Scientist: The target is Immunity protein 8 from Bacillales: MLVIKALTNIHEDWGESFEDFCIYYQLDVGLEGVEGASDMFSFEVISPARLNNVIEDIEIGRGYLIMKDYDQNKVEQTVKRLVEMSREEDLDDALKNLSKYFRWDMDN

The starting antibody Fv, numbered sequentially along each chain, is: VH: QVQLQESGPGLVKPSETLSLTCTVSGFSIDTAIIHWVRQAPGKGLEWLGVILNEENIHYNTPFTSRLTISVDTSKNQFSLKLSSVTAADTAVYYCARQLDSSLGHWGQGTLVTVSS VL: EIVLTQSPDFQSVTPKEKVTITCRASQSVINYLHWYQQKPDQSPKLLIKHASELMSGIPSRFSGSGSGTDFTLTINSLEAEDAATYYCQQSFSRLSTFGQGTKLEIK

Colleague: The structures here are computed rather than measured, so every effect on binding is a prediction.

Scientist: What happens in the first round, with heavy-chain Leu52 to Trp?

Colleague: Leu52, in CDR-H2, rests against the target's Trp14. The replacement is predicted to diminish binding. The variant has no reliable modelled pose, so contacts cannot explain the loss, though the indole may be too bulky. The starting design remains our template.

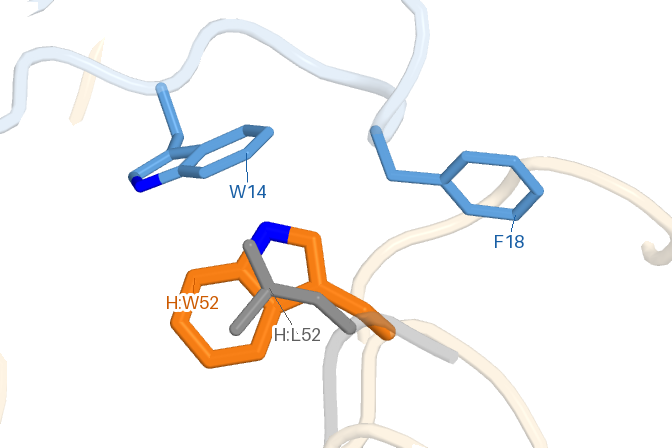
Heavy-chain Leu52 to Trp, with the old side chain gray, the new one orange, and target Trp14 and Phe18 blue. The close-ups each come from a single predicted structure, whose polar contacts are dashed; the discussion ignores those that don't recur across predictions.

Scientist: And heavy-chain Leu52 to Ile?

Colleague: Starting from the same contact with target Trp14, this is predicted to boost binding. Ile52 touches both Trp14 and Phe18 of the target, and heavy-chain Thr31 now lies against target Ser17. Moving the branch point probably fits the side chain to both aromatic rings without adding bulk. Ile52 enters the template.

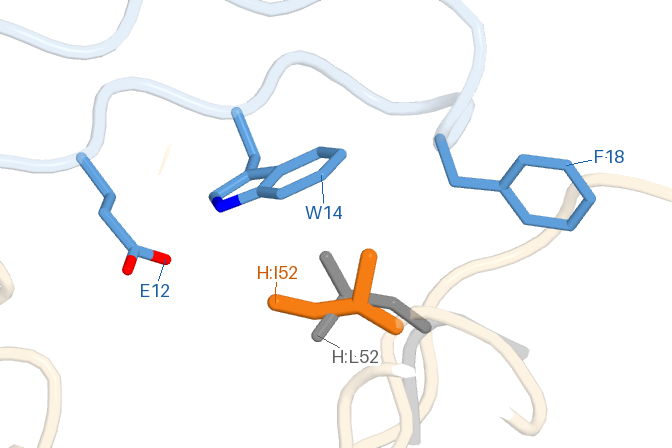
Heavy-chain Leu52 to Ile, beside target Glu12, Trp14 and Phe18.

Scientist: What about heavy-chain Ile52 to Ala?

Colleague: That trims the side chain spanning target Trp14 and Phe18 to a methyl group, and gives a far poorer predicted binder. No dependable pose emerges, but alanine is plausibly too short to bridge the rings.

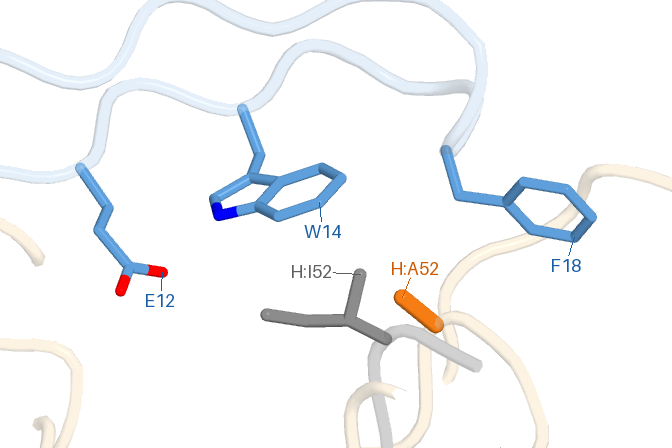
Heavy-chain Ile52 to Ala, with target Glu12, Trp14 and Phe18.

Scientist: How does heavy-chain Ile52 to Arg fare?

Colleague: Putting a charge at that contact with the two rings is predicted to be damaging. Arg52 forms a salt bridge with target Glu12 and still touches Trp14, but loses Phe18, while heavy-chain Thr31 loses its hydrogen bond to target Ser17. The charge pair apparently cannot make up for a snug hydrophobic fit, and Ile52 stays.

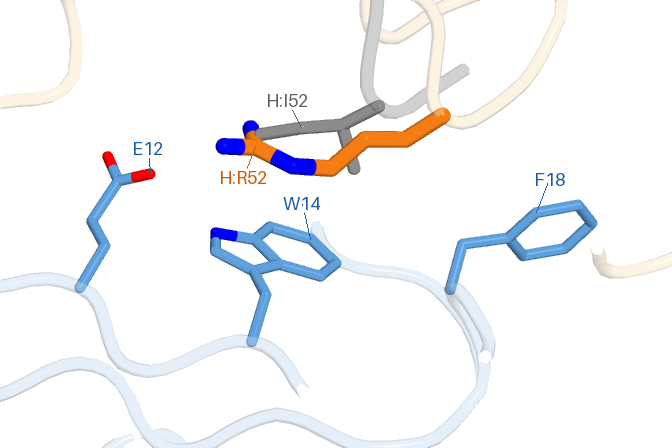
Heavy-chain Ile52 to Arg, near target Glu12, Trp14 and Phe18.

Scientist: What comes of pairing heavy-chain Gln98 to Pro with light-chain Tyr32 to Phe?

Colleague: Gln98, in CDR-H3, hydrogen-bonds to the target backbone at Trp14 and Gly15. Tyr32, in CDR-L1, lies against target His11 and Asp13 and hydrogen-bonds to both. The pair is predicted to diminish binding sharply and is dropped. There is no trustworthy pose, and neither replacement can be singled out. Both remove hydrogen-bonding groups, and proline may also distort the loop.

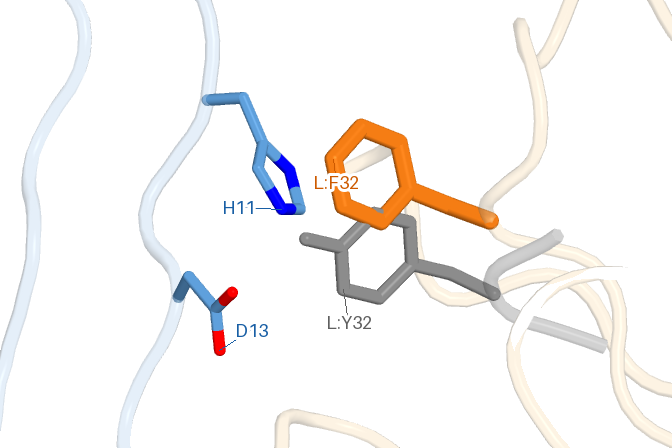
Light-chain Tyr32 to Phe, with target His11 and Asp13.

Scientist: And heavy-chain Thr31 to Asn with heavy-chain His58 to Asn?

Colleague: Thr31, in CDR-H1, touches target Ser17, Phe18 and Glu19, with a hydrogen bond to Ser17 and a backbone-to-backbone bond with Phe18. His58, in CDR-H2, only grazes target Glu12. The combination is predicted to be tolerated, leaving the template unchanged. Asn31 keeps both bonds but loses Glu19, and Asn58 makes no lasting contact. The lost contacts seem to be minor ones.

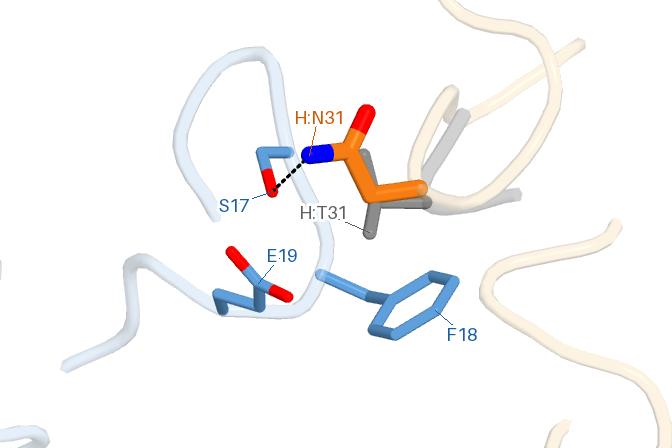
Heavy-chain Thr31 to Asn, alongside target Ser17, Phe18 and Glu19.

Scientist: What does heavy-chain His58 to Lys do?

Colleague: It replaces that glancing contact with target Glu12, and predicted binding stays about level. Lys58 makes a salt bridge to Glu12, but light-chain Arg94 loses its own, so one bridge may simply substitute for another. The template keeps histidine.

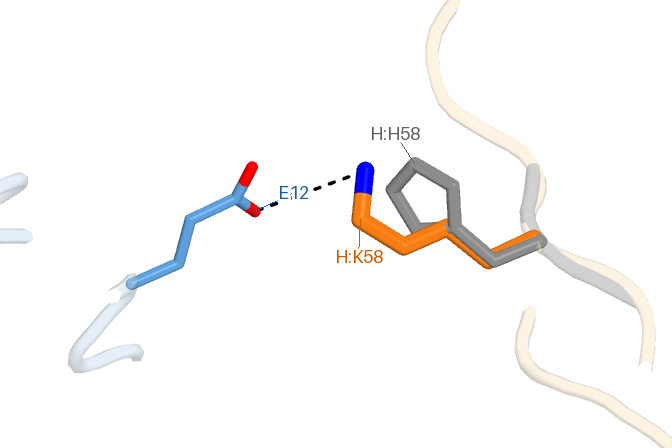
Heavy-chain His58 to Lys, with target Glu12.

Scientist: How about heavy-chain Ser101 to Asn?

Colleague: In the template, this CDR-H3 serine just brushes target Asp13 and Trp14. The replacement is predicted to be neutral and is not kept. Asn101 hydrogen-bonds to Asp13 and the Trp14 backbone, but those bonds may only repay the cost of stripping water from the polar groups.

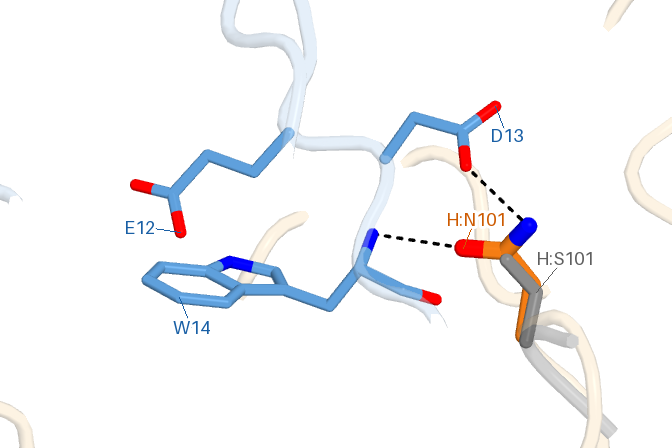
Heavy-chain Ser101 to Asn, near target Glu12, Asp13 and Trp14.

Scientist: What follows from heavy-chain Gln98 to His?

Colleague: Gln98 bonds to the target backbone at Trp14 and Gly15. Histidine is predicted to be advantageous and joins the template. It gives up the Gly15 bond but keeps the one to Trp14 and also presses against that residue, while heavy-chain His58 gains a hydrogen bond to target Glu12. The imidazole probably helps by offering both a polar group and a flat packing surface.

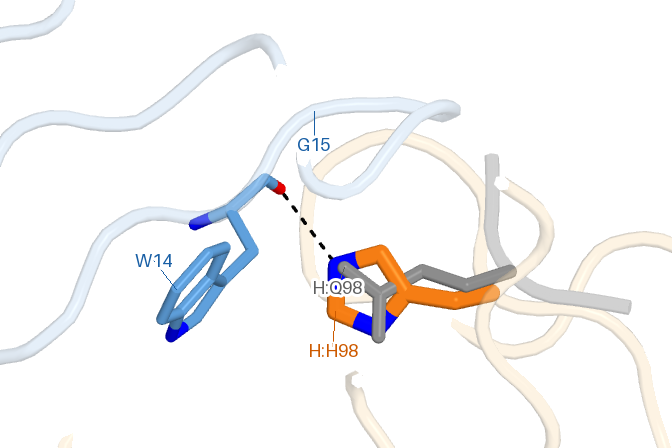
Heavy-chain Gln98 to His, with target Trp14 and Gly15.

Scientist: And light-chain Phe92 to Ser?

Colleague: Phe92, in CDR-L3, leans on target His11 and hydrogen-bonds to it through its own backbone. The serine variant is a poorer predicted binder, so Phe92 stays. The backbone bond survives, but the packing disappears, as does that of light-chain Tyr32 on target Asp13. The ring likely both covers His11 and supports the tyrosine.

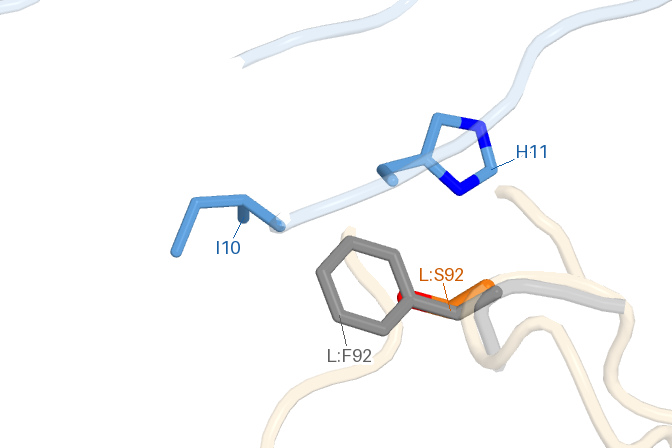
Light-chain Phe92 to Ser, beside target Ile10 and His11.

Scientist: What about two heavy-chain replacements together, Ile52 to Leu and Leu99 to Glu?

Colleague: Ile52 spans target Trp14 and Phe18, and Leu99, in CDR-H3, sits against target Glu16. This round is predicted to be severely damaging. Leu52 loses Phe18, and Glu99 hardly reaches Glu16. Target Glu12 also loses its hydrogen bond with heavy-chain His58 and its packing with light-chain Arg94. Leucine is already known to be less favored at 52, and repulsion between the glutamates may add to that, though Glu99 is not tested alone. Neither is kept.

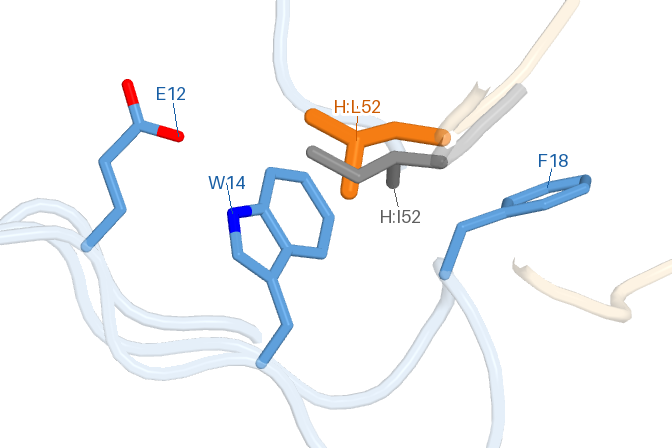
Heavy-chain Ile52 to Leu, with target Glu12, Trp14 and Phe18.

Scientist: How does heavy-chain His58 to Arg compare?

Colleague: His58 now hydrogen-bonds to target Glu12. Arginine is predicted to be tolerated without clear gain, so the template holds. The bond becomes a salt bridge, and heavy-chain Asn56 gains a hydrogen bond to the backbone of target Tyr70. Perhaps Glu12 is already well enough partnered that another charge adds little.

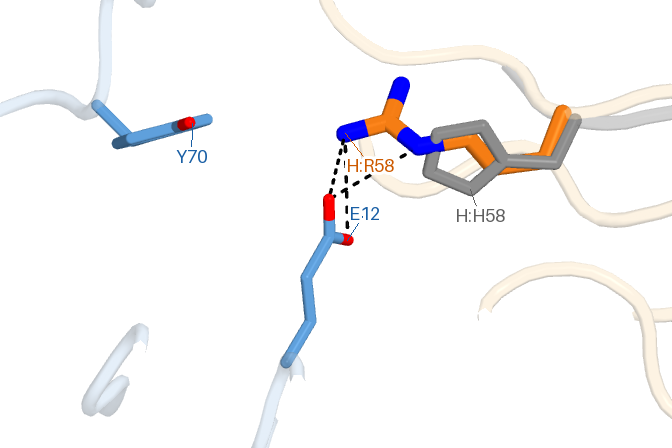
Heavy-chain His58 to Arg, near target Glu12 and Tyr70.

Scientist: And Ile33 to Met with Asn56 to Gly, both heavy-chain?

Colleague: Ile33, in CDR-H1, contacts target Trp14, Ser17 and Phe18, while Asn56, in CDR-H2, skims target Trp14 and Tyr70. Predicted binding is essentially unchanged, and neither is adopted. Met33 adds target Glu16, Gly56 has no stable contact, and heavy-chain Asp100 and Ser101 gain backbone bonds with target Gly15 and Trp14, respectively. However, heavy-chain Ile52 loses Phe18, and target Glu12 loses its bond to heavy-chain His58 and its packing with light-chain Arg94. Gains and losses appear to cancel.

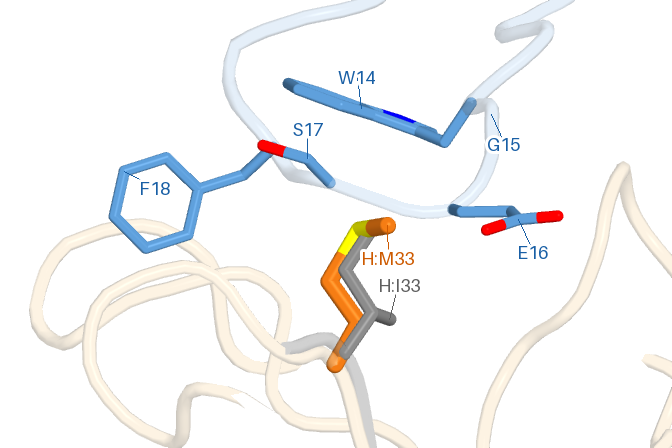
Heavy-chain Ile33 to Met, with target residues Trp14 through Phe18.

Scientist: What happens with heavy-chain Thr31 to Asn plus heavy-chain Ile52 to His?

Colleague: Thr31 lies along target Ser17, Phe18 and Glu19, and Ile52 against target Trp14 and Phe18. The pair is predicted to diminish binding and is set aside. Asn31 loses Glu19, and His52 hydrogen-bonds to Trp14 but loses Phe18, although heavy-chain His98 gains a bond to the backbone of target Gly15. Since Asn31 is tolerated in the earlier pairing, the polar ring at 52 is the likelier cause, but this round does not isolate it.

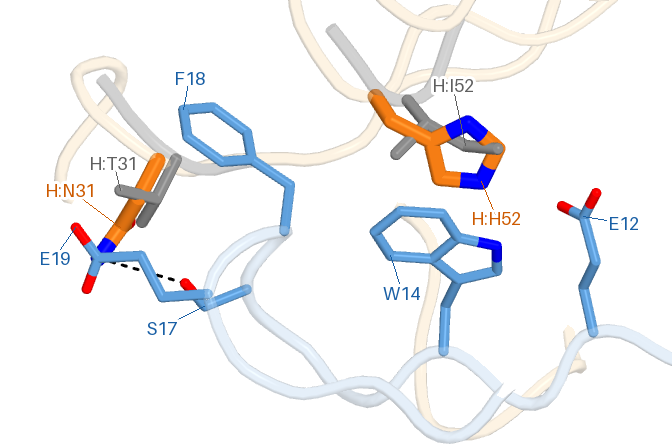
Heavy-chain Thr31 to Asn and Ile52 to His, with target Glu12, Trp14, Ser17, Phe18 and Glu19.

Scientist: And heavy-chain Thr31 to Ser?

Colleague: This takes a methyl group from the residue touching target Ser17, Phe18 and Glu19. It is predicted to make little difference, and Thr31 stays. Ser31 keeps both hydrogen bonds but packs only against Phe18, and heavy-chain His98 again picks up the backbone of target Gly15. The hydrogen bonds at 31 seem to matter more than its exact shape.

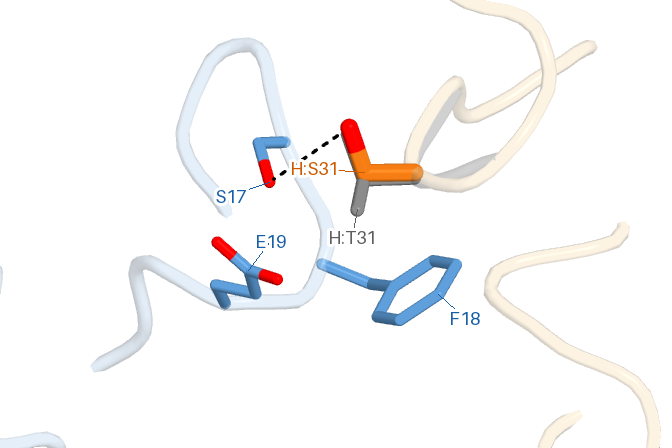
Heavy-chain Thr31 to Ser, beside target Ser17, Phe18 and Glu19.

Scientist: What about heavy-chain His58 to Arg with heavy-chain Ser101 to Met?

Colleague: His58 hydrogen-bonds to target Glu12, and Ser101 scarcely meets target Asp13 and Trp14. This variant is a better predicted binder, and both replacements enter the template. Arg58 forms a salt bridge with Glu12, and Met101 settles against Asp13 and Trp14. Heavy-chain His98 and Asp100 gain bonds to the target backbone at Gly15 and Glu16, respectively, while heavy-chain Thr31 loses its packing on target Ser17. Because Arg58 alone is neutral, the gain probably comes from methionine filling space beside Trp14, either by itself or in concert with the arginine.

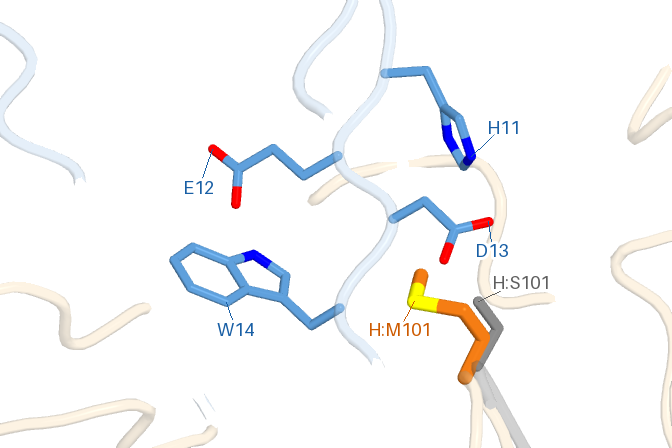
Heavy-chain Ser101 to Met, with target His11, Glu12, Asp13 and Trp14.

Scientist: And heavy-chain Ile52 to Leu with light-chain Tyr32 to Leu?

Colleague: Ile52 bridges target Trp14 and Phe18, while Tyr32 packs against and hydrogen-bonds to target His11 and Asp13. The combination is predicted to be damaging. Leu52 loses Phe18, Leu32 retains only a faint contact with His11, and heavy-chain Thr31 loses its bond to target Ser17. Both replacements plausibly contribute, and neither is carried forward.

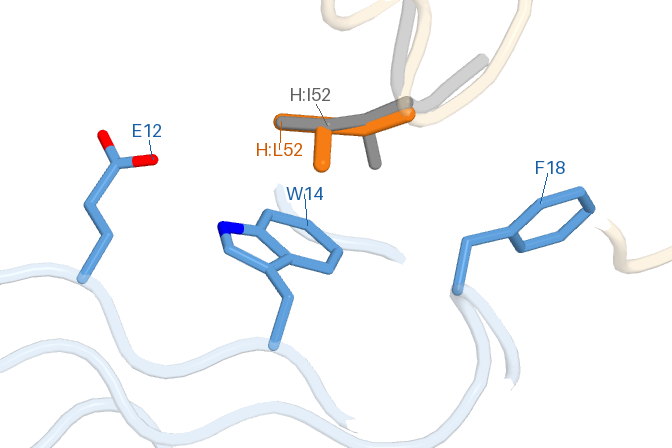
Heavy-chain Ile52 to Leu, near target Glu12, Trp14 and Phe18.

Scientist: Which design comes out best overall?

Colleague: The one with heavy-chain Leu52 to Ile, His58 to Arg, Gln98 to His and Ser101 to Met, and an unchanged light chain. It is a far better predicted binder than the start, and its interface is modelled with confidence.

Its sequence is: VH: QVQLQESGPGLVKPSETLSLTCTVSGFSIDTAIIHWVRQAPGKGLEWLGVIINEENIRYNTPFTSRLTISVDTSKNQFSLKLSSVTAADTAVYYCARHLDMSLGHWGQGTLVTVSS VL: EIVLTQSPDFQSVTPKEKVTITCRASQSVINYLHWYQQKPDQSPKLLIKHASELMSGIPSRFSGSGSGTDFTLTINSLEAEDAATYYCQQSFSRLSTFGQGTKLEIK

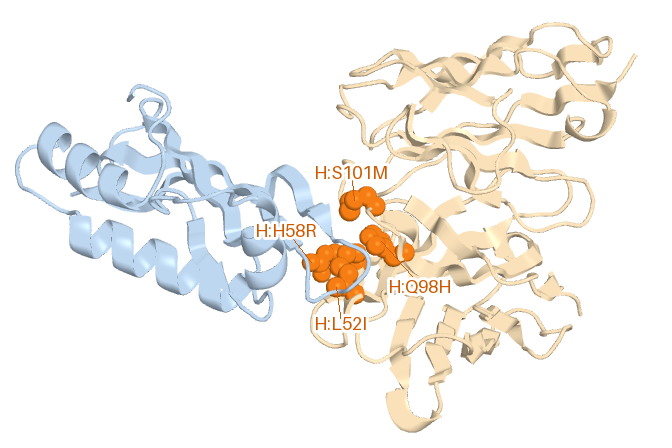
The whole final complex, with the target pale blue, the binder pale orange, and side chains that differ from the start as orange spheres.

Scientist: So what does this target want from a binder?

Colleague: The predictions favor close packing around target Trp14 and Phe18. On the heavy chain, that means isoleucine at 52 to reach both rings, a hydrophobic residue at 33, a ring that can also hydrogen-bond at 98, and methionine at 101, at least alongside Arg58.

Around that core, the models pair target Glu12 with heavy-chain Arg58 and light-chain Arg94, and target Glu16 with heavy-chain Arg97 and Leu99. They favor aromatic side chains near target His11, namely light-chain Phe92 and probably Tyr32 with its hydroxyl. Heavy-chain 31 accepts small hydrogen-bonding residues, and heavy-chain 58 accepts several polar or basic ones.

They disfavor tiny, bulky or charged residues at heavy-chain 52 and losing the ring at light-chain 92. Paired replacements also cast suspicion on histidine at heavy-chain 52, proline at 98 and an acid at 99. An extra hydrogen bond or salt bridge alone brings little predicted benefit here, whereas every predicted gain comes with new packing against target Trp14 or Phe18.